The target is a DUF6197 family protein from Devosiaceae.

Target sequence: MMATVRENLIAAKALIDTPEKWGKGAYEPSPGCFCILGALFEASGRQTAYGAPYDAIERQLPWGNKSGIVKFNDAPETTHADIMALFDRAIAAQVEA

Starting antibody Fv, with VH and VL each numbered sequentially: VH: EVKLHQSGAELVNPGASVKISCKAPGYTSSSRYMEWVKQRPGHGLEWIGEINLGSGGTNYNEKFKDKATFTADTSSNTAYMQLSSLTSDDSAVYYCAKDNFVYWGQGTTVTVSS VL: DIELTQSPSSMYASLGERVTITCKASQDVYYLVNWFQQKPGKSPKTLIYHTNILVDGVPSRFSGSGSGQDYSLIISSLEFEDMGIYYCLQDYDDTVTFGGGTKLELK

All structures and binding effects described here are computed predictions, not laboratory measurements.

## Mutant 1: VL Y31R

According to the structural model, VL Y31R greatly decreases binding relative to the starting design, the initial baseline. In CDR-L1, Y31 rests against target G25, A26, Y27 and V70, a largely nonpolar patch. A flexible, charged arginine is plausibly a poor replacement for a flat ring here, but the mutant cannot be placed reliably on the target, so its contacts are unknown.

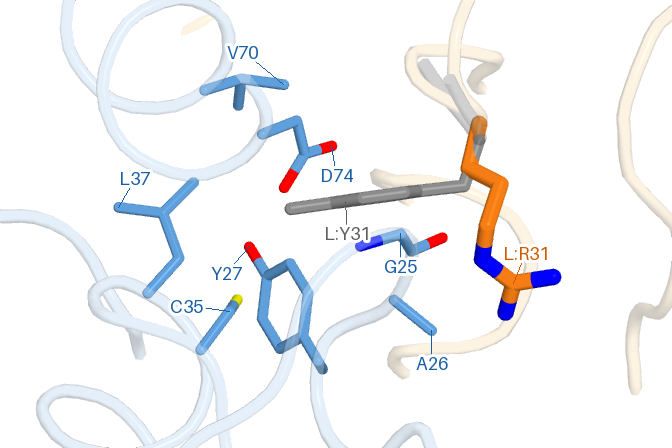
VL Y31R near target G25, A26, Y27 and V70, with the old side chain gray, the new one orange and target residues blue. The close-ups each come from a single predicted structure, whose polar contacts are dashed; the text follows the consensus of the predictions, so the two can differ.

## Mutant 2: VL Y31F

The prediction for VL Y31F suggests poorer binding. Phenylalanine preserves the contacts with target G25, A26 and Y27 but no longer reaches V70. Since only the hydroxyl is removed, that group appears to contribute to the fit, and the baseline keeps its tyrosine.

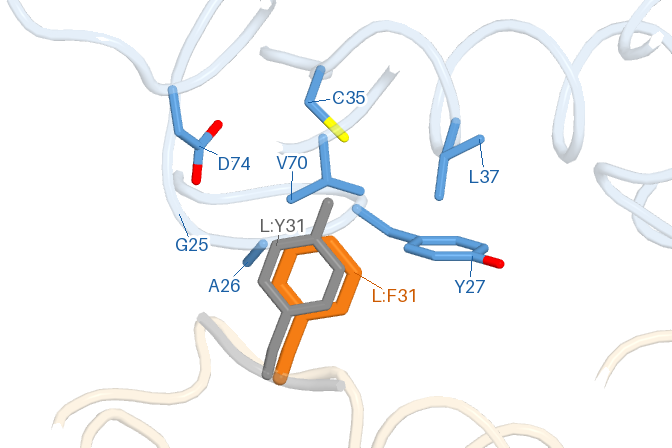
VL Y31F beside target G25, A26, Y27 and V70.

## Mutant 3: VH Y33W and VL Y31T

Versus the baseline, the mutant carrying VH Y33W and VL Y31T is predicted to be much the weaker binder. In CDR-H1, Y33 hydrogen-bonds to the backbone of target G64 and lies against K66. Tryptophan replaces its phenol with a bulkier ring, while threonine removes the VL ring that covers target G25 to Y27. No dependable structure emerges, and the loss cannot be assigned to either substitution.

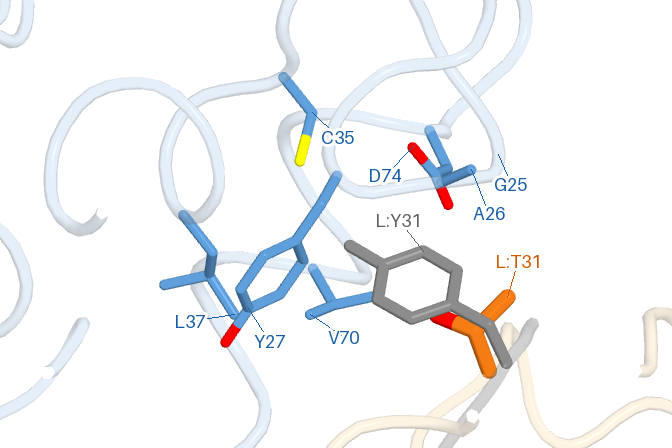
VL Y31T with target G25, A26, Y27 and V70.

## Mutant 4: VH Y33V

In the modelled complex, VH Y33V binds less favorably than the baseline. Valine only grazes target E58, giving up both the hydrogen bond to G64 and the packing against K66. Nearby, VH W47 meets target K66, and VL D91 takes over a backbone hydrogen bond to target S67 from VL Y92, which bonds to target K71 instead. These adjustments apparently cannot replace the reach and hydroxyl of tyrosine.

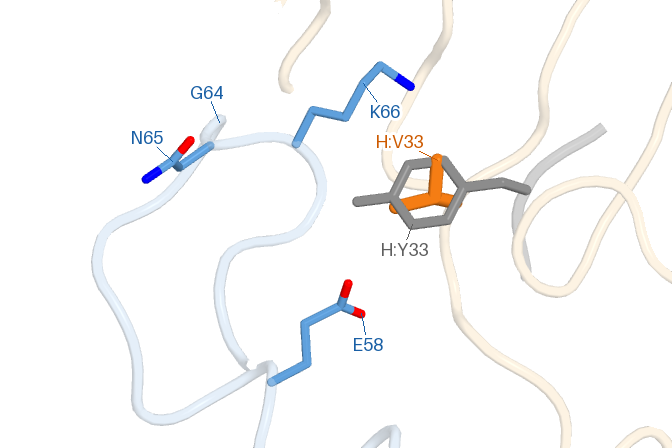
VH Y33V with target E58, G64, N65 and K66.

## Mutant 5: VH S30Y and VL Y49R

Predicted affinity after VH S30Y and VL Y49R is sharply reduced. Both original residues make only glancing contact, S30 of CDR-H1 with target G51, and Y49 of the VL framework with target Y27, F41 and Q47. Such light contacts do not explain so large a loss, and the mutant's binding geometry is uncertain. The starting design remains the baseline.

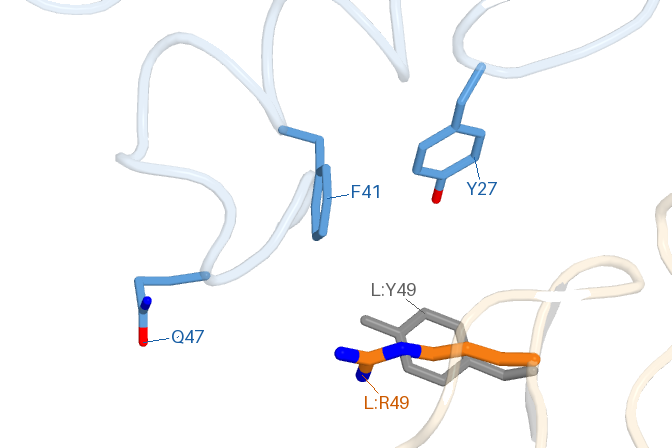
VL Y49R, laid onto the baseline pose, near target Y27, F41 and Q47.

## Mutant 6: VL D94E

Once VL D94E is introduced, the computed interaction stays about as strong as before. In CDR-L3, D94 forms a salt bridge with target K71, whereas the longer glutamate finds no lasting partner. The hydrogen bond from VH N100 to target Y50 also disappears. The contacts do not show why these losses are tolerated, and the substitution is not kept.

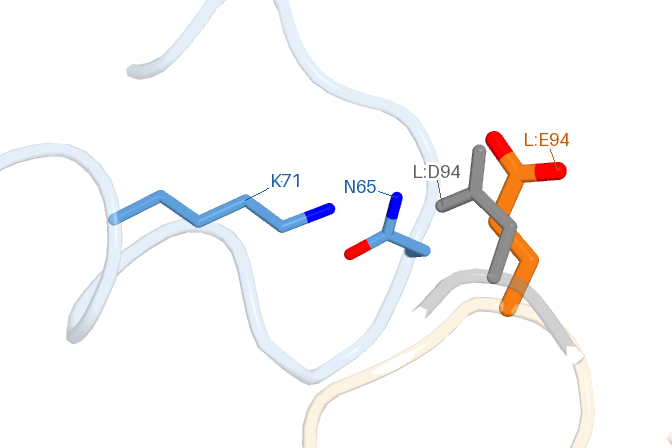
VL D94E beside target N65 and K71.

## Mutant 7: VH D99N and VL D91L

According to the model, VH D99N together with VL D91L increases binding. In CDR-H3, D99 has no stable target contact, but the neutral asparagine packs against target Y50. In CDR-L3, leucine gives up the aspartate's packing and salt bridge with target K66, and its backbone replaces that of VL Y92 in bonding to target S67. CDR-H1 also engages further, with VH S29 against target G51 and VH S31 contacting target Y54 and E58.

Carboxylates are costly to strip of water, so removing two may outweigh the lost salt bridge, although neither substitution is tested alone. Both enter the baseline.

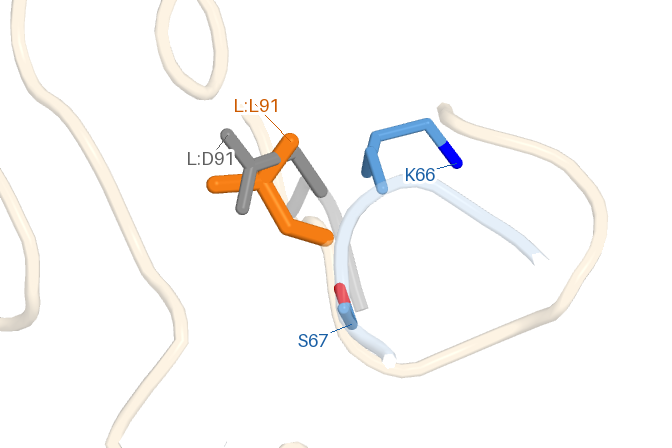
VL D91L with target K66 and S67.

## Mutant 8: VH Y33L and VL L91M

Modelling VH Y33L with VL L91M suggests poorer binding. In the baseline, VH Y33 lies along target E58, G64, N65 and K66 and hydrogen-bonds to the backbone of G64 and N65. Leucine retains only the K66 contact, and CDR-H1 loses its hold on target G51 and Y54. VL M91 keeps the bond to target S67 and adds packing against K66. By analogy with VH Y33V, the missing tyrosine is the likelier cause, though the pair does not isolate it.

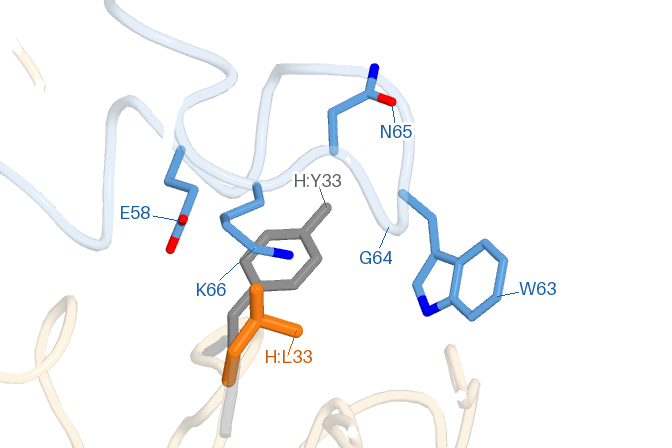
VH Y33L with target E58 and W63 to K66.

## Mutant 9: VH N100L

Against the baseline, VH N100L is expected to be a far weaker binder. This CDR-H3 asparagine hydrogen-bonds to target Y50, Y54 and the backbone of K66, and packs against Y50 and K66. Leucine, whose side chain cannot form hydrogen bonds, keeps only the K66 packing. VL D94 gains a backbone bond to target K66, but CDR-H1 again loses target G51 and Y54. The position seems to need a polar group.

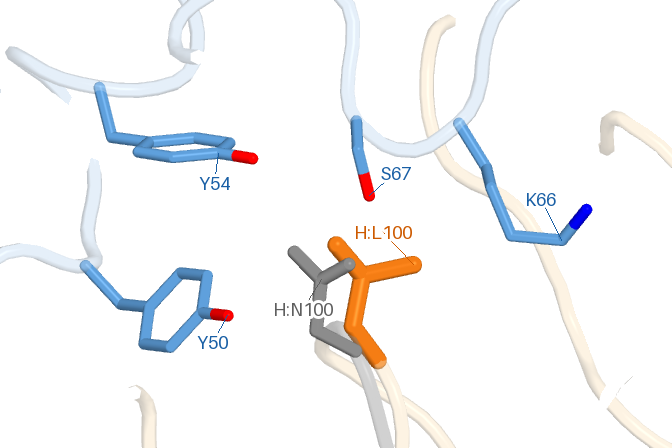
VH N100L among target Y50, Y54, K66 and S67.

## Mutant 10: VL Y30S

In the computed complex, VL Y30S binds more favorably than the baseline. This CDR-L1 tyrosine has no consistent partner, and serine merely brushes target G25 and D74. Hydrogen bonds from VH N100 to the target K66 backbone and from VL Y49 to target T48 are lost, so the contacts do not account for the gain. A small polar residue may simply fit the rim better than an unused ring. The substitution is carried forward.

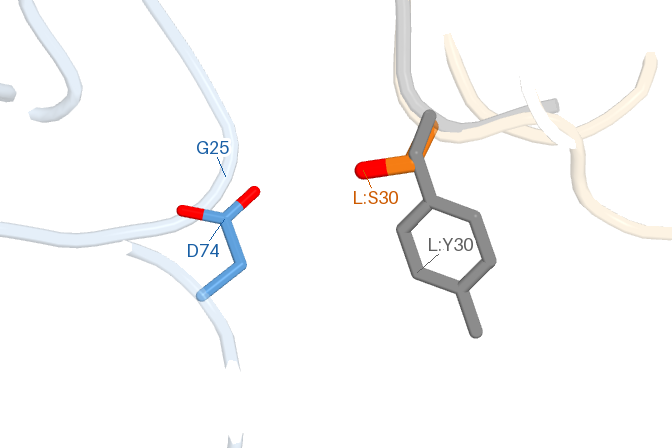
VL Y30S near target G25 and D74.

## Mutant 11: VH G54D and VH N100L

Predicted affinity after VH G54D and VH N100L is reduced. In CDR-H2, aspartate forms a salt bridge with target R59 where glycine has no regular contact, while leucine again forfeits the hydrogen bonds to target Y50 and Y54. CDR-H1 exchanges partners: VH R32 moves its salt bridge from target D55 to E58, and VH S31 leaves E58 for D55. The loss is consistent with that of VH N100L alone, though either substitution could contribute.

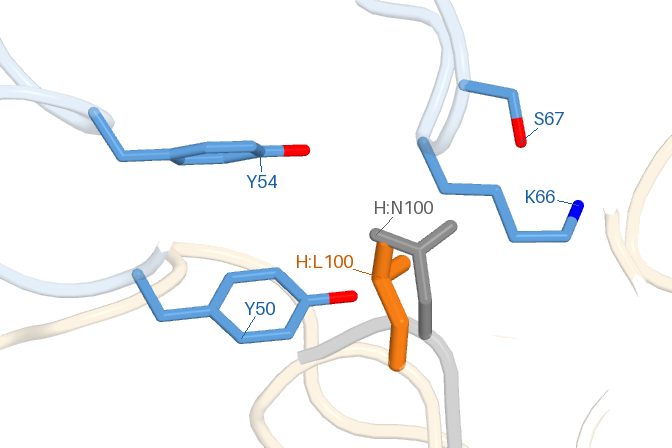
VH N100L with target Y50, Y54, K66 and S67.

## Mutant 12: VH S31G

Once VH S31G is introduced, the modelled interaction weakens. The CDR-H1 serine hydrogen-bonds to target E58, whereas glycine bonds through its backbone to D55 on the same helix. The salt bridge from VH R32 to target D55 is lost, as is the packing of VH V102 against target Y50. Serine may hold the loop in register with the helix better than flexible glycine can.

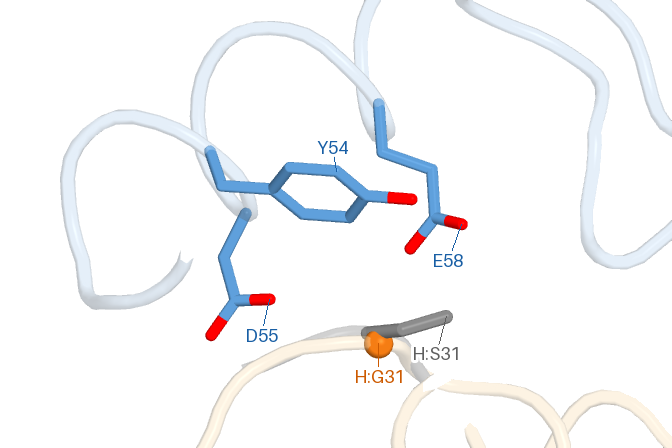
VH S31G beside target Y54, D55 and E58.

## Mutant 13: VH G54D

The structural model indicates that VH G54D alone decreases binding. The salt bridge to target R59 forms again, and VL S30 gains a hydrogen bond to target D74. However, VH S31 loses its bond to target E58, VH N100 its bond to target Y54, and VH E50 its packing against target K66. An added ion pair apparently does not repay the disturbance of established contacts, and glycine stays.

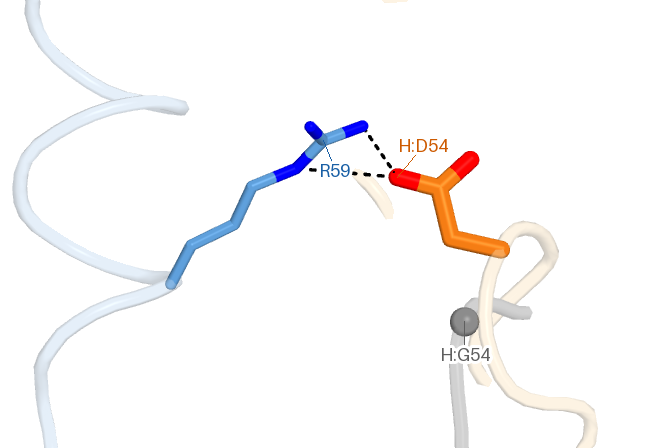
VH G54D with target R59.

## Mutant 14: VH N100T and VL L91T

The calculation for VH N100T with VL L91T suggests better binding. VH T100 keeps the hydrogen bond to target Y50 and the contact with K66, though not the bond to Y54. VL T91 retains the backbone bond to target S67 and adds packing against K66, while VL Y49 regains its bond to target T48.

Threonine offers both a hydroxyl and a methyl group, which may suit a site where polar groups flank the hydrocarbon stem of a lysine. The two contributions cannot be separated, and both substitutions join the baseline.

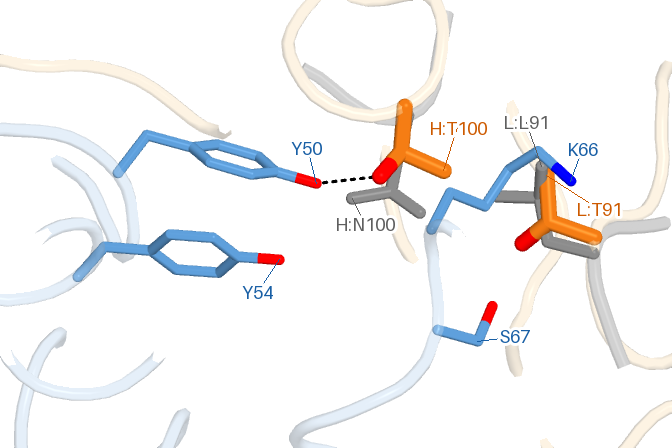
VH N100T and VL L91T with target Y50, Y54, K66 and S67.

## Mutant 15: VH Y33S and VH N59M

Compared with the baseline, the mutant with VH Y33S and VH N59M is predicted to bind far more weakly. Serine only skims target W63, abandoning the tyrosine's contacts with E58 and G64 to K66. In CDR-H2, methionine trades the asparagine's hydrogen bond to the target G64 backbone for packing along W63 to K66. VH S31 and R32 also lose their bonds to target E58. Added packing seems a poor exchange for these hydrogen bonds.

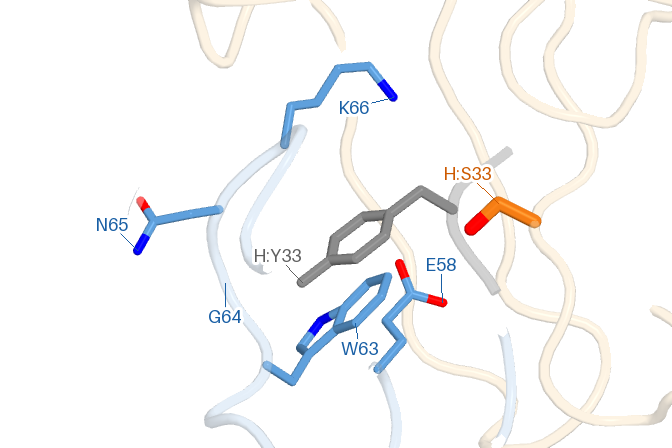
VH Y33S with target E58 and W63 to K66.

## Mutant 16: VH N52V and VH G57Y

In the modelled complex, the mutant with VH N52V and VH G57Y binds about as favorably as the baseline. Both original CDR-H2 residues scarcely reach target W63. Their replacements pack against it, and the tyrosine also covers G64. Meanwhile VH E35 loses its salt bridge to target K66, and VH Y33 and E50 lose packing against target G64 and N65, respectively. Gains and losses may cancel, and the pair is not adopted.

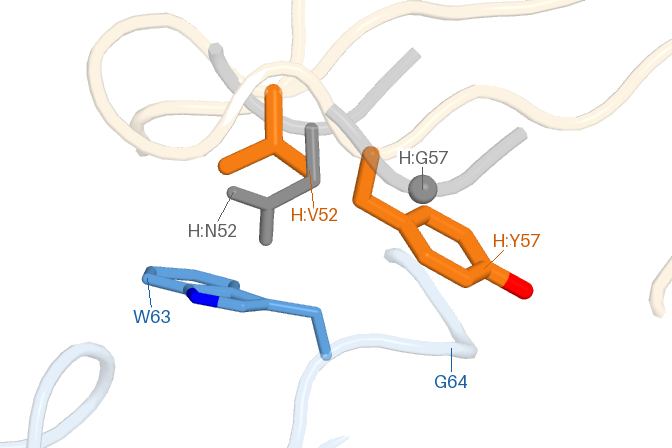
VH G57Y and VH N52V beside target W63 and G64.

## Mutant 17: VH E50Y and VL H50L

Computed affinity after VH E50Y and VL H50L is greatly reduced. In CDR-H2, E50 packs against target N65 and K66, pairing with the lysine's charge and hydrogen-bonding to its backbone. Tyrosine keeps only the K66 packing. In CDR-L2, H50 lies against target Y27 and hydrogen-bonds to it, whereas leucine contacts L37 instead. Several CDR-H1 contacts also shift. Each substitution removes a specific polar interaction, so either could underlie the loss, and neither is kept.

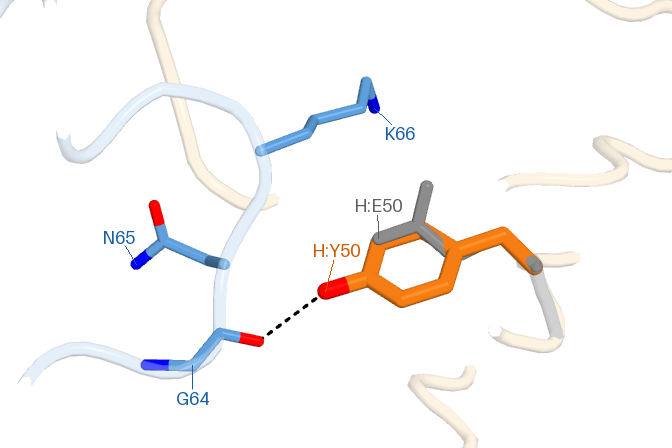
VH E50Y near target G64, N65 and K66, with the baseline laid onto the mutant's pose.

## The resulting design

The best design overall is mutant 14, which differs from the start by VH D99N, VH N100T, VL Y30S and VL D91T. It is predicted to bind far better than the starting Fv, and its interface is modelled with confidence.

Final sequence: VH: EVKLHQSGAELVNPGASVKISCKAPGYTSSSRYMEWVKQRPGHGLEWIGEINLGSGGTNYNEKFKDKATFTADTSSNTAYMQLSSLTSDDSAVYYCAKNTFVYWGQGTTVTVSS VL: DIELTQSPSSMYASLGERVTITCKASQDVSYLVNWFQQKPGKSPKTLIYHTNILVDGVPSRFSGSGSGQDYSLIISSLEFEDMGIYYCLQTYDDTVTFGGGTKLELK

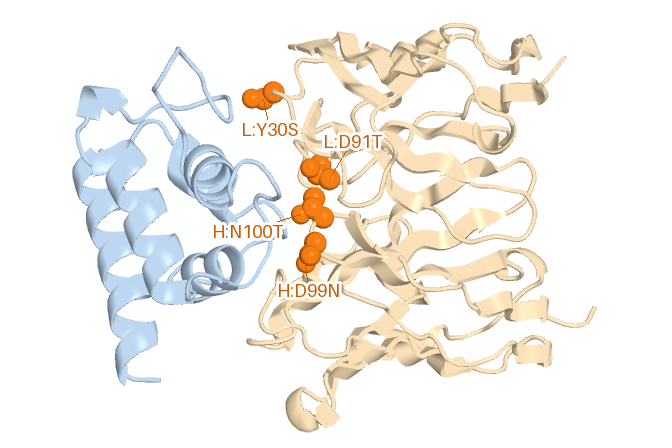
The whole final complex, with the target pale blue, the binder pale orange and side chains that differ from the start as orange spheres.

## What the target asks of a binder

The predictions favor a binder that encloses target K66 and bonds to the backbone of its loop. VH E35 and E50 supply negative charge, while VH W47, T100 and F101 and VL T91 and V96 pack around the lysine. Tyrosine is preferred at VH 33, where it combines broad packing with hydrogen bonds to target G64 and N65.

At target Y50, the favored partners are small, neutral, polar residues at VH 99 and 100, each adopted alongside an uncharged residue at VL 91. Serine at VH 31 and arginine at VH 32 complement target E58 and D55. Around target Y27, the models favor tyrosine at VL 31, supported by VL H50 and I53, with serine at neighboring VL 30.

The predictions argue against aliphatic residues at VH 33, leucine at VH 100, glycine at VH 31, aspartate at VH 54 and even a conservative replacement of VL Y31. Extra packing at target W63 or a salt bridge to R59 brings no predicted benefit when established contacts are lost in exchange.